Antibody variants against a DUF6314 domain-containing protein

The target is a DUF6314 domain-containing protein from Alphaproteobacteria: MRLAEFEGRWRIDREIDDHLTGQKGRFEGAALFAPVADGLLYSENGVLSLGGQEMRAERRYLWRESGQGAQLLFADGRPFHFVDLTIPQPEASHDCPPDWYEVAYDFTAWPNWHATWHVTGPRKDYTMVSAFSRAGPLPK

The starting antibody Fv, with each chain numbered sequentially: VH: QVQLVQSGAEVKKPGASVKVSCKAFGYNFTIHYIHWVRQAPGQGLEWVGWIFPGFDVTRYAQKFQGRVTMTRDTSISTAYMELSRLRSDDTAVYYCARQASVSTRELDSWGQGTMVTVSS VL: DIQMTQSPSSVSASVGDRVTIACQASQYVSDNLNWYQQRPGKAPQLLIYKASNLQSGVPSRFSGSGSGTDFTLTINSLQPEDFATYYCQQSNNYPWTFGGGTKLEIK

Predicted starting complex, target first:
Amino acid sequence: MRLAEFEGRWRIDREIDDHLTGQKGRFEGAALFAPVADGLLYSENGVLSLGGQEMRAERRYLWRESGQGAQLLFADGRPFHFVDLTIPQPEASHDCPPDWYEVAYDFTAWPNWHATWHVTGPRKDYTMVSAFSRAGPLPK
Amino acid sequence: QVQLVQSGAEVKKPGASVKVSCKAFGYNFTIHYIHWVRQAPGQGLEWVGWIFPGFDVTRYAQKFQGRVTMTRDTSISTAYMELSRLRSDDTAVYYCARQASVSTRELDSWGQGTMVTVSS
Amino acid sequence: DIQMTQSPSSVSASVGDRVTIACQASQYVSDNLNWYQQRPGKAPQLLIYKASNLQSGVPSRFSGSGSGTDFTLTINSLQPEDFATYYCQQSNNYPWTFGGGTKLEIK
């Protein structure tokens, strides 16, 4: 799989299970992978429902072309994790003390794909599943 | 048609270990928790713990901590529960069950159960 | 741990009767309460999730209500296939805990 195949608009359906608070969450929104000099700029926007409250939420990452895959970077340029795009189900981790982030991707049903997260720390313990599907006409 | 199919009955002596398997069909194994719940003969249901197969994360009831290990093999969509240092009061039917979604926390599909008998 | 107390522990009823089963949590569990039916020799089956939502394929004579600590399962117009054991279960806090069960017997 190549990074360029992610380009375009996606629908996101995300589910959140907070093991510390017992709260459950859902995010519904859209993402865009837009071309930049050496990769794709990922942006997402949508509505998070958590504990009976709704709020707008957004995030941005750079997916930088890097050898066999993509190096994800935070908006401020700090490294996040690497995704090996030659593997159908790549895994990664990120140490952000005092917290630990684990992620698993599943591209086996492309163009539908999932990213799953488990985040642990002194004040965090949650599982998150993000499901992606194409939104509107495919760029191919 | 979600289906969970468990391994067959086991008879063990006290102090031994048992490993029960749970093969999943009809859904994406990597995005649903698998829970283990046991039922002693004539008794109610007791939660043992769960595994999230997507990245091998587990949670165990404190009473089983140190004696239970939950694992999975995503290539064959199979979860496992191993219980060690068996006692006679571990005699029970052991069920695996799928959580319907990460956000709703109900067990919407159950395996047929595996009888584990611990006797001298 | 959150203790789940079901009452009654058993009930005898006739086909066509209305039966109510109570479940009480020792601590607040919001609506994170499920009901399961277990027929003799079979695995449990989900009936009601999040206190009041009917699982797909479950007959409309089953209903659930409650929030917080006090919950009720109601079976209207009892049928022969409803004679089973019923369990409530909270999913608000670990460990997840079940009620002691209510055995529903034919009179």
């Amino acid at each position: 799989m190549r990074l360029a195949e992610f380009e375009g608009r996606w629908r996101i359906d995300r589910e959140i299970d907070d093991h510390l608070t017992g709260q459950k969450g859902r995010f519904e929104g859209a993402a865009l992978f837009a071309p930049v000099a050496d990769g794709l700029l990922y942006s997402e926007n949508g509505v998070l429902s958590l504990g009976g409250q709704e709020m707008r939420a957004e995030r941005r990452y750079l997916w930088r072309e890097s050898g066999q895959g993509a190096q994800l970077l935070f908006a401020d340029g700090r490294p996040f994790h690497f995704v090996d795009l030659t593997i159908p189900q790549p895994e990664a981790s990120h140490d952000c003390p005092p917290d630990w982030y684990e992620v698993a991707y599943d591209f086996t049903a492309w163009p539908n794909w999932h990213a799953t997260w488990h985040v642990t720390g002194p004040r965090k313990d949650y599982t998150m599943v993000s499901a992606f599907s194409r939104a509107g006409p495919l760029p191919k | 048609q979600v289906q969970l199919v468990q391994s067959g009955a086991e008879v063990k002596k006290p102090g031994a270990s048992v490993k029960v398997s749970c093969k999943a069909f009809g859904y994406n194994f990597t995005i649903h928790y698998i829970h283990w719940v046991r039922q002693a003969p004539g008794q109610g249901l007791e939660w043992v713990g769960w595994i999230f197969p997507g990245f091998d994360v587990t949670r165990y009831a404190q009473k089983f901590q140190g004696r239970v290990t939950m694992t999975r093999d995503t290539s064959i969509s199979t979860a496992y529960m191993e219980l060690s240092r068996l006692r006679s009061d571990d005699t029970a039917v052991y069920y695996c069950a799928r959580q319907a979604s990460v956000s709703t926390r109900e067990l919407d599909s159950w395996g047929q159960g595996t009888m584990v008998t611990v006797s001298s | 741990d959150i203790q789940m107390t079901q009452s009654p522990s058993s009930v005898s009823a006739s086909v066509g009767d209305r039966v109510t089963i109570a479940c009480q949590a020792s601590q607040y569990v919001s609506d994170n309460l499920n009901w399961y039916q277990q027929r003799p020799g079979k695995a449990p089956q989900l009936l009601i999730y999040k206190a009041s939502n009917l699982q797909s394929g479950v007959p409309s004579r089953f209903s659930g209500s409650g929030s917080g600590t006090d919950f009720t399962l109601t079976i209207n117009s009892l049928q022969p296939e409803d004679f089973a054991t019923y369990y409530c279960q909270q999913s608000n806090n670990y460990p997840w805990t079940f009620g002691g069960g209510t055995k529903l017997e034919i009179k």

All structures and binding changes described here are a computational model's predictions, not experimental observations.

How does heavy-chain Ser101Asn/Thr104Ser, in CDR-H3, compare with the starting design?

Prediction: It ranks better and becomes the reference, the best design so far, on which new candidates are built. Ser101 only grazes target Glu15, whereas the longer asparagine rests against it. Position 104 has no steady target contact before or after. Since the mutations come together, neither can take the credit alone.

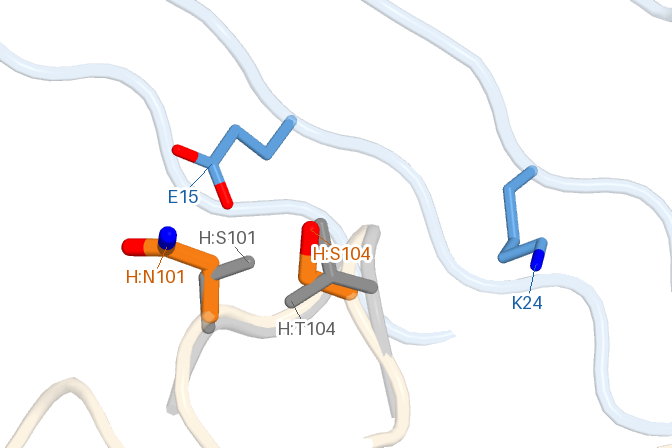
Heavy-chain Ser101Asn/Thr104Ser near target Glu15 and Lys24, with old side chains gray, new ones orange and target residues blue. The close-ups each come from a single predicted structure, whose polar contacts are dashed; some don't hold up in repeat predictions, and the text doesn't count them.

What happens with heavy-chain Phe52Asn, in CDR-H2?

Prediction: This candidate is predicted to bind far worse than the reference. Phe52 lies against target Thr116, Thr127 and Val129, and a small polar amide probably cannot replace its ring on that strand surface. The model cannot place the mutant reliably, so its contacts are unknown.

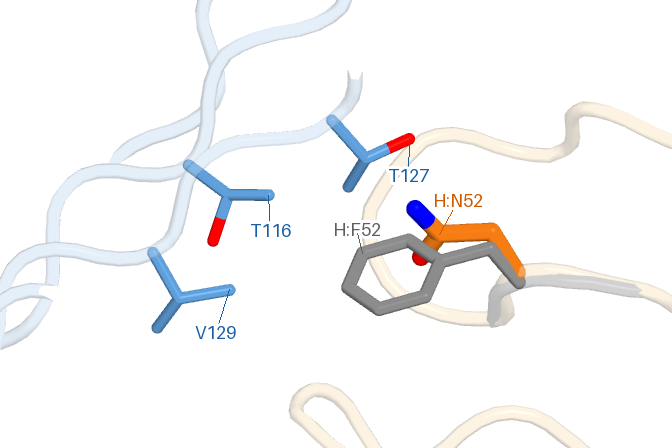
Heavy-chain Phe52Asn overlaid on the reference pose, with target Thr116, Thr127 and Val129.

How does heavy-chain Tyr33Pro fare in CDR-H1?

Prediction: It ranks far worse. Tyr33 hydrogen-bonds to target Asp17, His19 and Thr127 while leaning on that histidine. Proline has neither a hydroxyl nor an aromatic ring and also constrains the backbone. Any of these could matter, but no dependable complex emerges to show which.

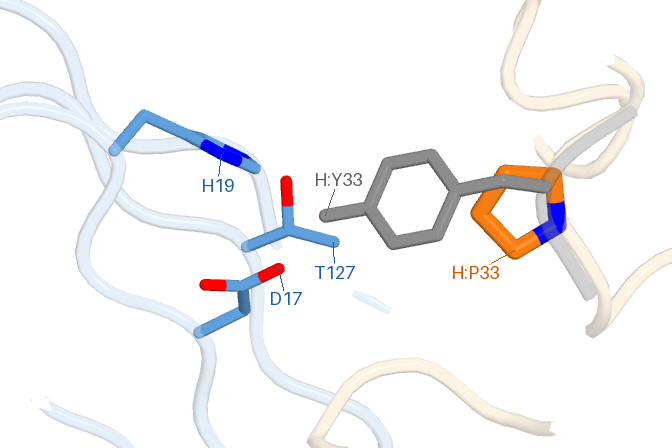
Heavy-chain Tyr33Pro with target Asp17, His19 and Thr127.

What is the effect of heavy-chain Gly54Leu/Val57His, in CDR-H2?

Prediction: The pair gives a far better predicted binder and is carried forward. Gly54 only brushes target Glu91 and Ala104, whereas leucine settles against target Ala104 and Thr116. His57 keeps valine's contact with target His118 and adds a hydrogen bond to it. The added nonpolar contact and polar bond plausibly outweigh the contacts that heavy-chain Ile31 and Phe52 lose with target Val129.

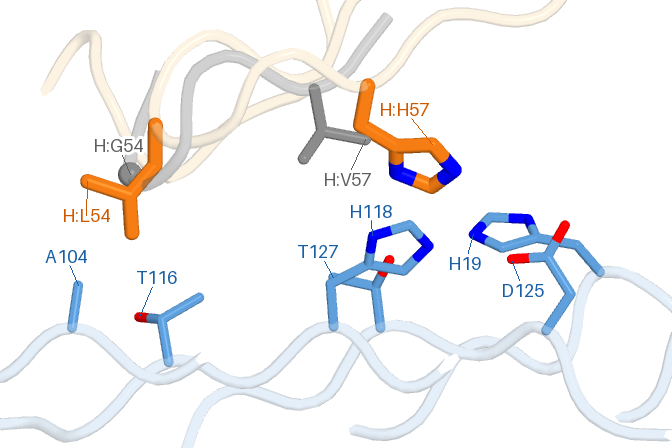
Heavy-chain Gly54Leu/Val57His with target Ala104, Thr116, His118 and Thr127.

Where does heavy-chain Val102Ser, in CDR-H3, rank?

Prediction: It ranks far worse than the new reference. Val102 nestles among target Glu15, Ile16, Asp17, Thr127 and Val129, with a backbone hydrogen bond to Glu15. Serine could in principle keep that bond, so the loss of branched, nonpolar bulk is the likelier cause, although the mutant's placement is uncertain.

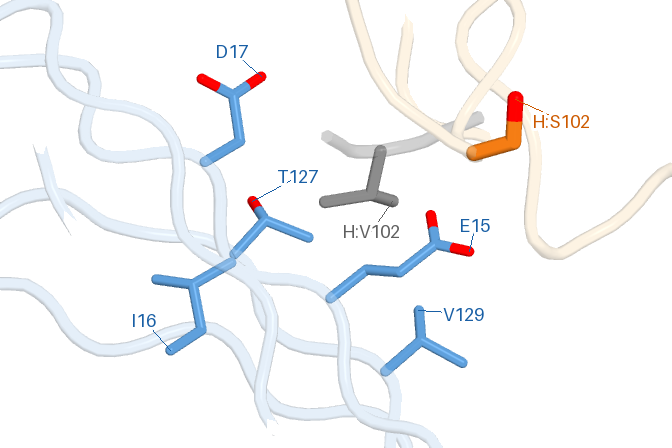
Heavy-chain Val102Ser overlaid on the reference pose, with target Glu15, Ile16, Asp17, Thr127 and Val129.

What about heavy-chain Val102Phe/Arg105Ser, in the same loop?

Prediction: This is a far poorer predicted binder, with no reliable docked structure. Phenylalanine may be too large for the space valine fills. Serine, meanwhile, cannot reproduce Arg105's salt bridge to target Asp17 and is probably too short for its hydrogen bond to the backbone of target Gly22. Either mutation, or both, could be responsible.

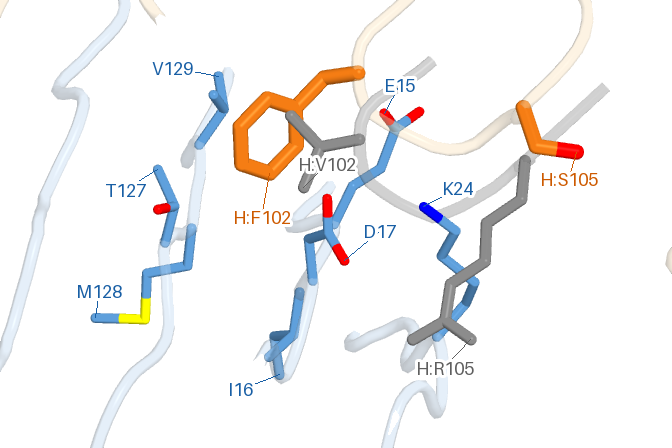
Heavy-chain Val102Phe/Arg105Ser with target Glu15, Asp17, Lys24 and Val129.

What follows from reversing one earlier mutation with heavy-chain His57Val?

Prediction: The candidate is predicted to bind worse, so His57 stays. Valine still touches target His118 but cannot hydrogen-bond to it, and heavy-chain Ser103 also loses its backbone bond to target Glu15. With heavy-chain Leu54 unchanged, this suggests that the histidine makes a contribution of its own.

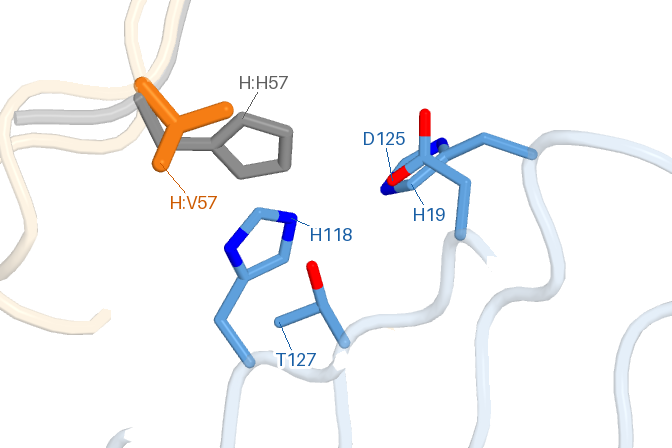
Heavy-chain His57Val with target His19, His118, Asp125 and Thr127.

How do the aromatic exchanges of heavy-chain Tyr33His/Phe55Trp fare?

Prediction: Together they rank far worse. Histidine may not reach Tyr33's hydrogen-bond partners, target Asp17, His19 and Thr127. Phe55, in CDR-H2, covers target Glu102 to Ala104 and Thr116 to His118, where a larger ring may fit poorly. The model finds no convincing arrangement, and the two effects cannot be separated.

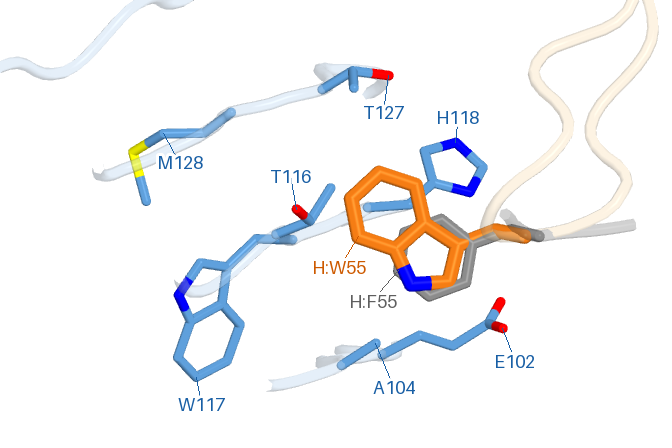
Heavy-chain Phe55Trp overlaid on the reference pose, with target Glu102, Ala104, Thr116, Trp117 and His118.

What does heavy-chain Trp50Tyr/Ser103Arg do?

Prediction: It makes a far poorer predicted binder, whose position on the target is unresolved. In the reference, Trp50 of CDR-H2 presses against target His19, while Ser103 of CDR-H3 bonds to target Glu15 through both backbone and side chain. Tyrosine offers less ring surface, and arginine may be too long despite a charge that complements glutamate.

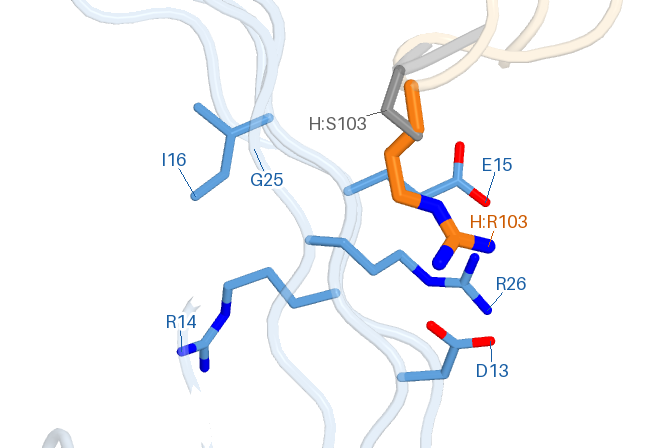
Heavy-chain Ser103Arg overlaid on the reference pose, with target Arg14, Glu15, Ile16 and Arg26.

How does heavy-chain Asp56Gly, in CDR-H2, compare with the reference?

Prediction: It is predicted to bind better and becomes the reference. Neither residue makes steady contact with the target, so the effect seems indirect. Heavy-chain His57 switches its hydrogen bond from target His118 to Thr127, and heavy-chain Arg59 gains one to the backbone of target His19. Glycine's flexibility, or the removal of a charge, may let the loop settle differently.

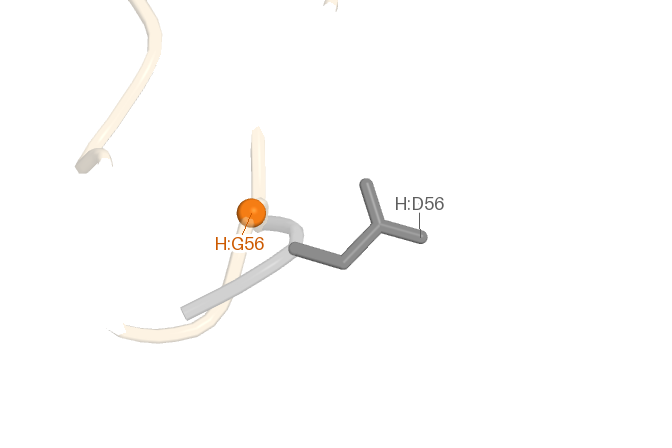
Heavy-chain Asp56Gly, with no target residue near enough to be drawn.

What is expected of heavy-chain His57Leu?

Prediction: This candidate ranks worse. Leucine preserves the contact with target His118 but gives up the hydrogen bond to target Thr127. As with valine, nonpolar contact alone appears to offer less here than a ring that can also hydrogen-bond.

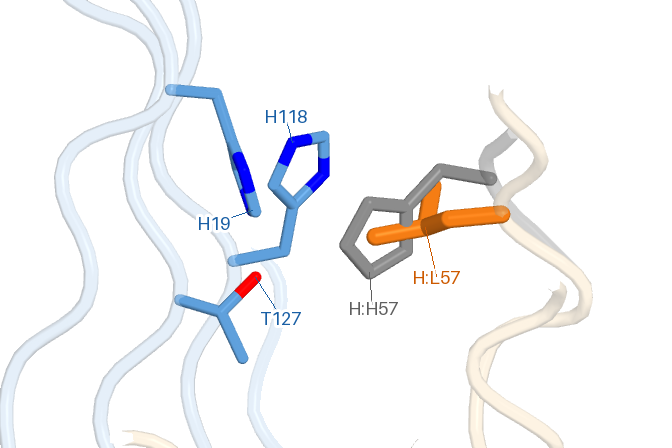
Heavy-chain His57Leu with target His19, His118 and Thr127.

What happens when heavy-chain Asn101Ser restores the starting residue?

Prediction: The result is a better predicted binder, and the mutation is kept. Asparagine merely rests against target Glu15, while serine now hydrogen-bonds to it, a natural pairing of hydroxyl and carboxylate. The earlier gain from heavy-chain Ser101Asn/Thr104Ser may therefore owe more to Ser104, or the preference at 101 may have shifted with the intervening mutations.

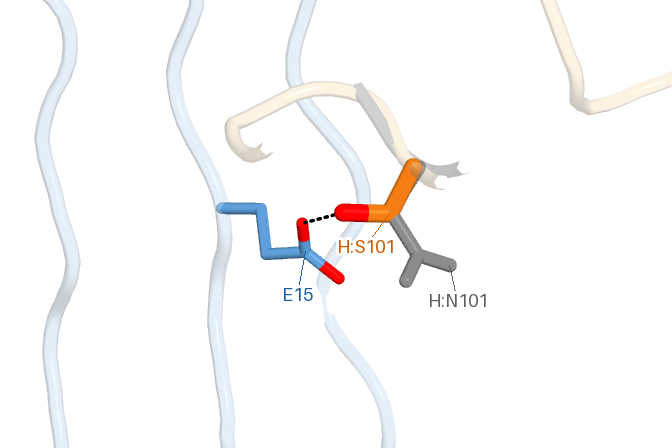
Heavy-chain Asn101Ser with target Glu15.

How does light-chain Tyr94Phe, in CDR-L3, fare?

Prediction: It is predicted to bind worse. Tyr94 both touches and hydrogen-bonds to target His19, whereas phenylalanine holds no lasting target contact. Heavy-chain Tyr33 also loses its packing against target Thr127. The missing hydroxyl seems to be what anchors the light-chain ring at the interface.

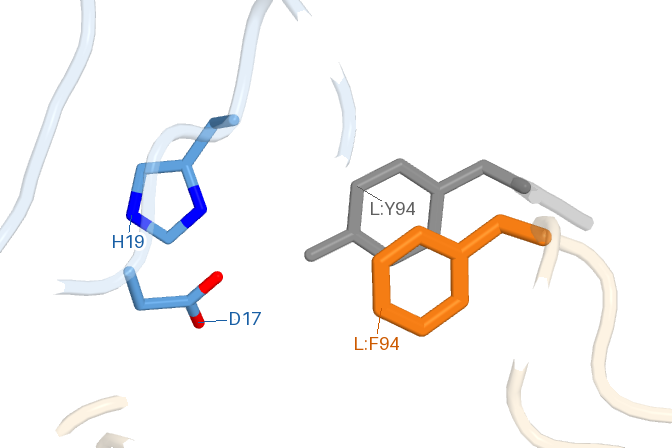
Light-chain Tyr94Phe with target Asp17 and His19.

Where does heavy-chain Ser103Leu rank?

Prediction: It ranks far worse. Leucine reaches target Glu15, Lys24 and Arg26 but loses serine's backbone and side-chain hydrogen bonds to Glu15, and heavy-chain Ile31 comes away from target His114. Wider contact apparently does not compensate when a nonpolar group replaces hydrogen bonds among charged residues.

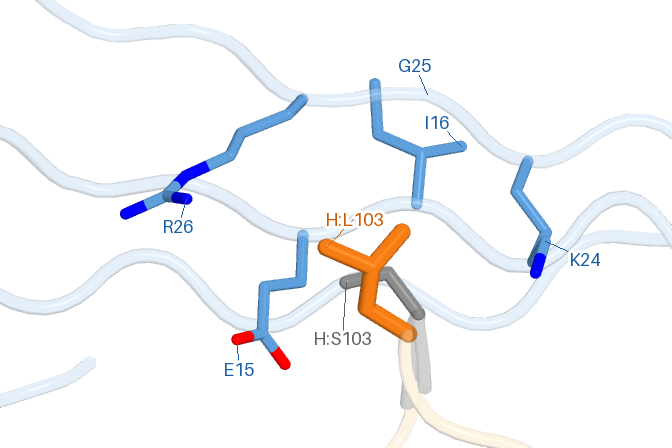
Heavy-chain Ser103Leu with target Glu15, Lys24 and Arg26.

What is the effect of heavy-chain Ile31Leu/His57Lys?

Prediction: The candidate is predicted to bind far worse. In CDR-H1, Leu31 keeps isoleucine's contact with target His114 and adds target Thr116. Lys57 still meets target His118 but lacks the hydrogen bond to target Thr127, against which heavy-chain Tyr33 also stops packing. The lost bond echoes the other replacements of His57, though a cost from Leu31 cannot be excluded.

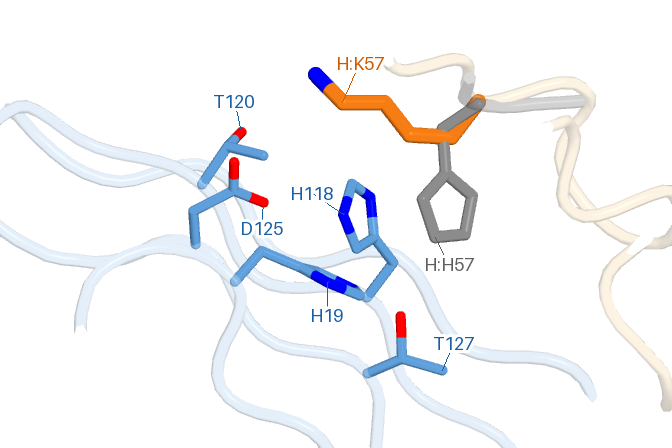
Heavy-chain His57Lys with target His19, His118, Asp125 and Thr127.

How does heavy-chain Tyr33Thr/Ser101Asn compare with the reference?

Prediction: It is a far poorer predicted binder and yields no trustworthy complex. Threonine is probably too short to copy Tyr33's hydrogen bonds to target Asp17 and His19 or its contact with target Thr127. Asparagine displaces the serine that bonds to target Glu15 and has already ranked below it, so both mutations may contribute.

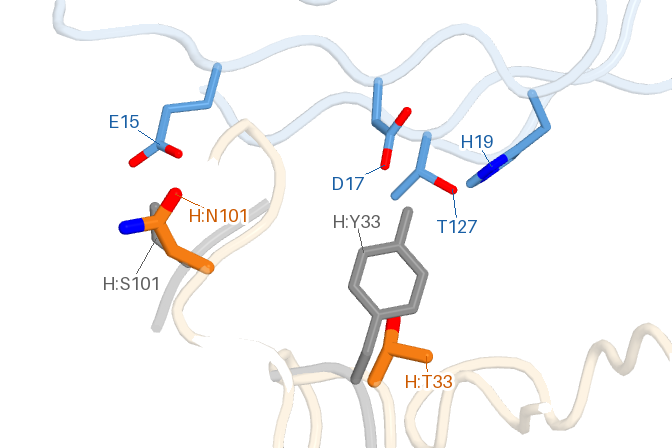
Heavy-chain Tyr33Thr/Ser101Asn with target Glu15, Asp17, His19 and Thr127.

The best design overall carries heavy-chain Gly54Leu/Asp56Gly/Val57His/Thr104Ser, with position 101 back at serine. It is predicted to bind far better than the starting design, and its interface is modelled with confidence.

Its sequence is: VH: QVQLVQSGAEVKKPGASVKVSCKAFGYNFTIHYIHWVRQAPGQGLEWVGWIFPLFGHTRYAQKFQGRVTMTRDTSISTAYMELSRLRSDDTAVYYCARQASVSSRELDSWGQGTMVTVSS VL: DIQMTQSPSSVSASVGDRVTIACQASQYVSDNLNWYQQRPGKAPQLLIYKASNLQSGVPSRFSGSGSGTDFTLTINSLQPEDFATYYCQQSNNYPWTFGGGTKLEIK

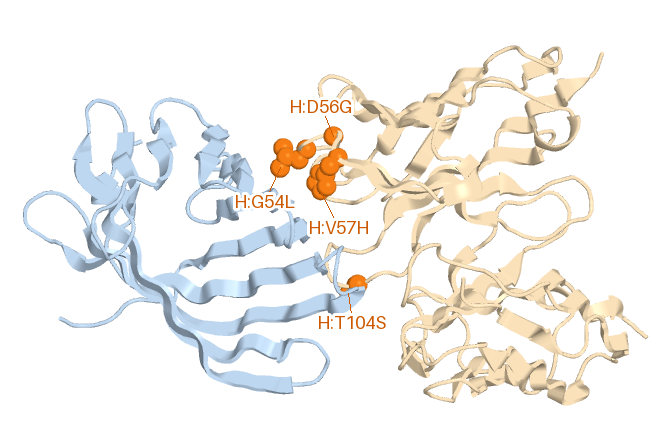
The whole final complex, with the target pale blue, the antibody pale orange and side chains that differ from the start as orange spheres.

On the target strands bearing Ala104, Thr116, His118 and Thr127, the predictions favor nonpolar and aromatic cover from heavy-chain Phe52, Leu54 and Phe55. Beside these, they favor a hydrogen-bonding histidine at heavy-chain 57 and glycine over aspartate at 56. Around target Asp17 and His19, the preferred residues are tyrosines at heavy-chain 33 and light-chain 94, which supply both ring and hydroxyl, accompanied by heavy-chain Trp50 and the salt bridge from heavy-chain Arg105. Target Glu15 is best met by small hydroxyl side chains at heavy-chain 101 and 103, flanking a compact, nonpolar valine at 102.

The predictions argue against small polar residues at heavy-chain 52 or 102, bulky ones at heavy-chain 103, and replacements that give up the hydrogen bonds of heavy-chain Tyr33, heavy-chain His57 or light-chain Tyr94.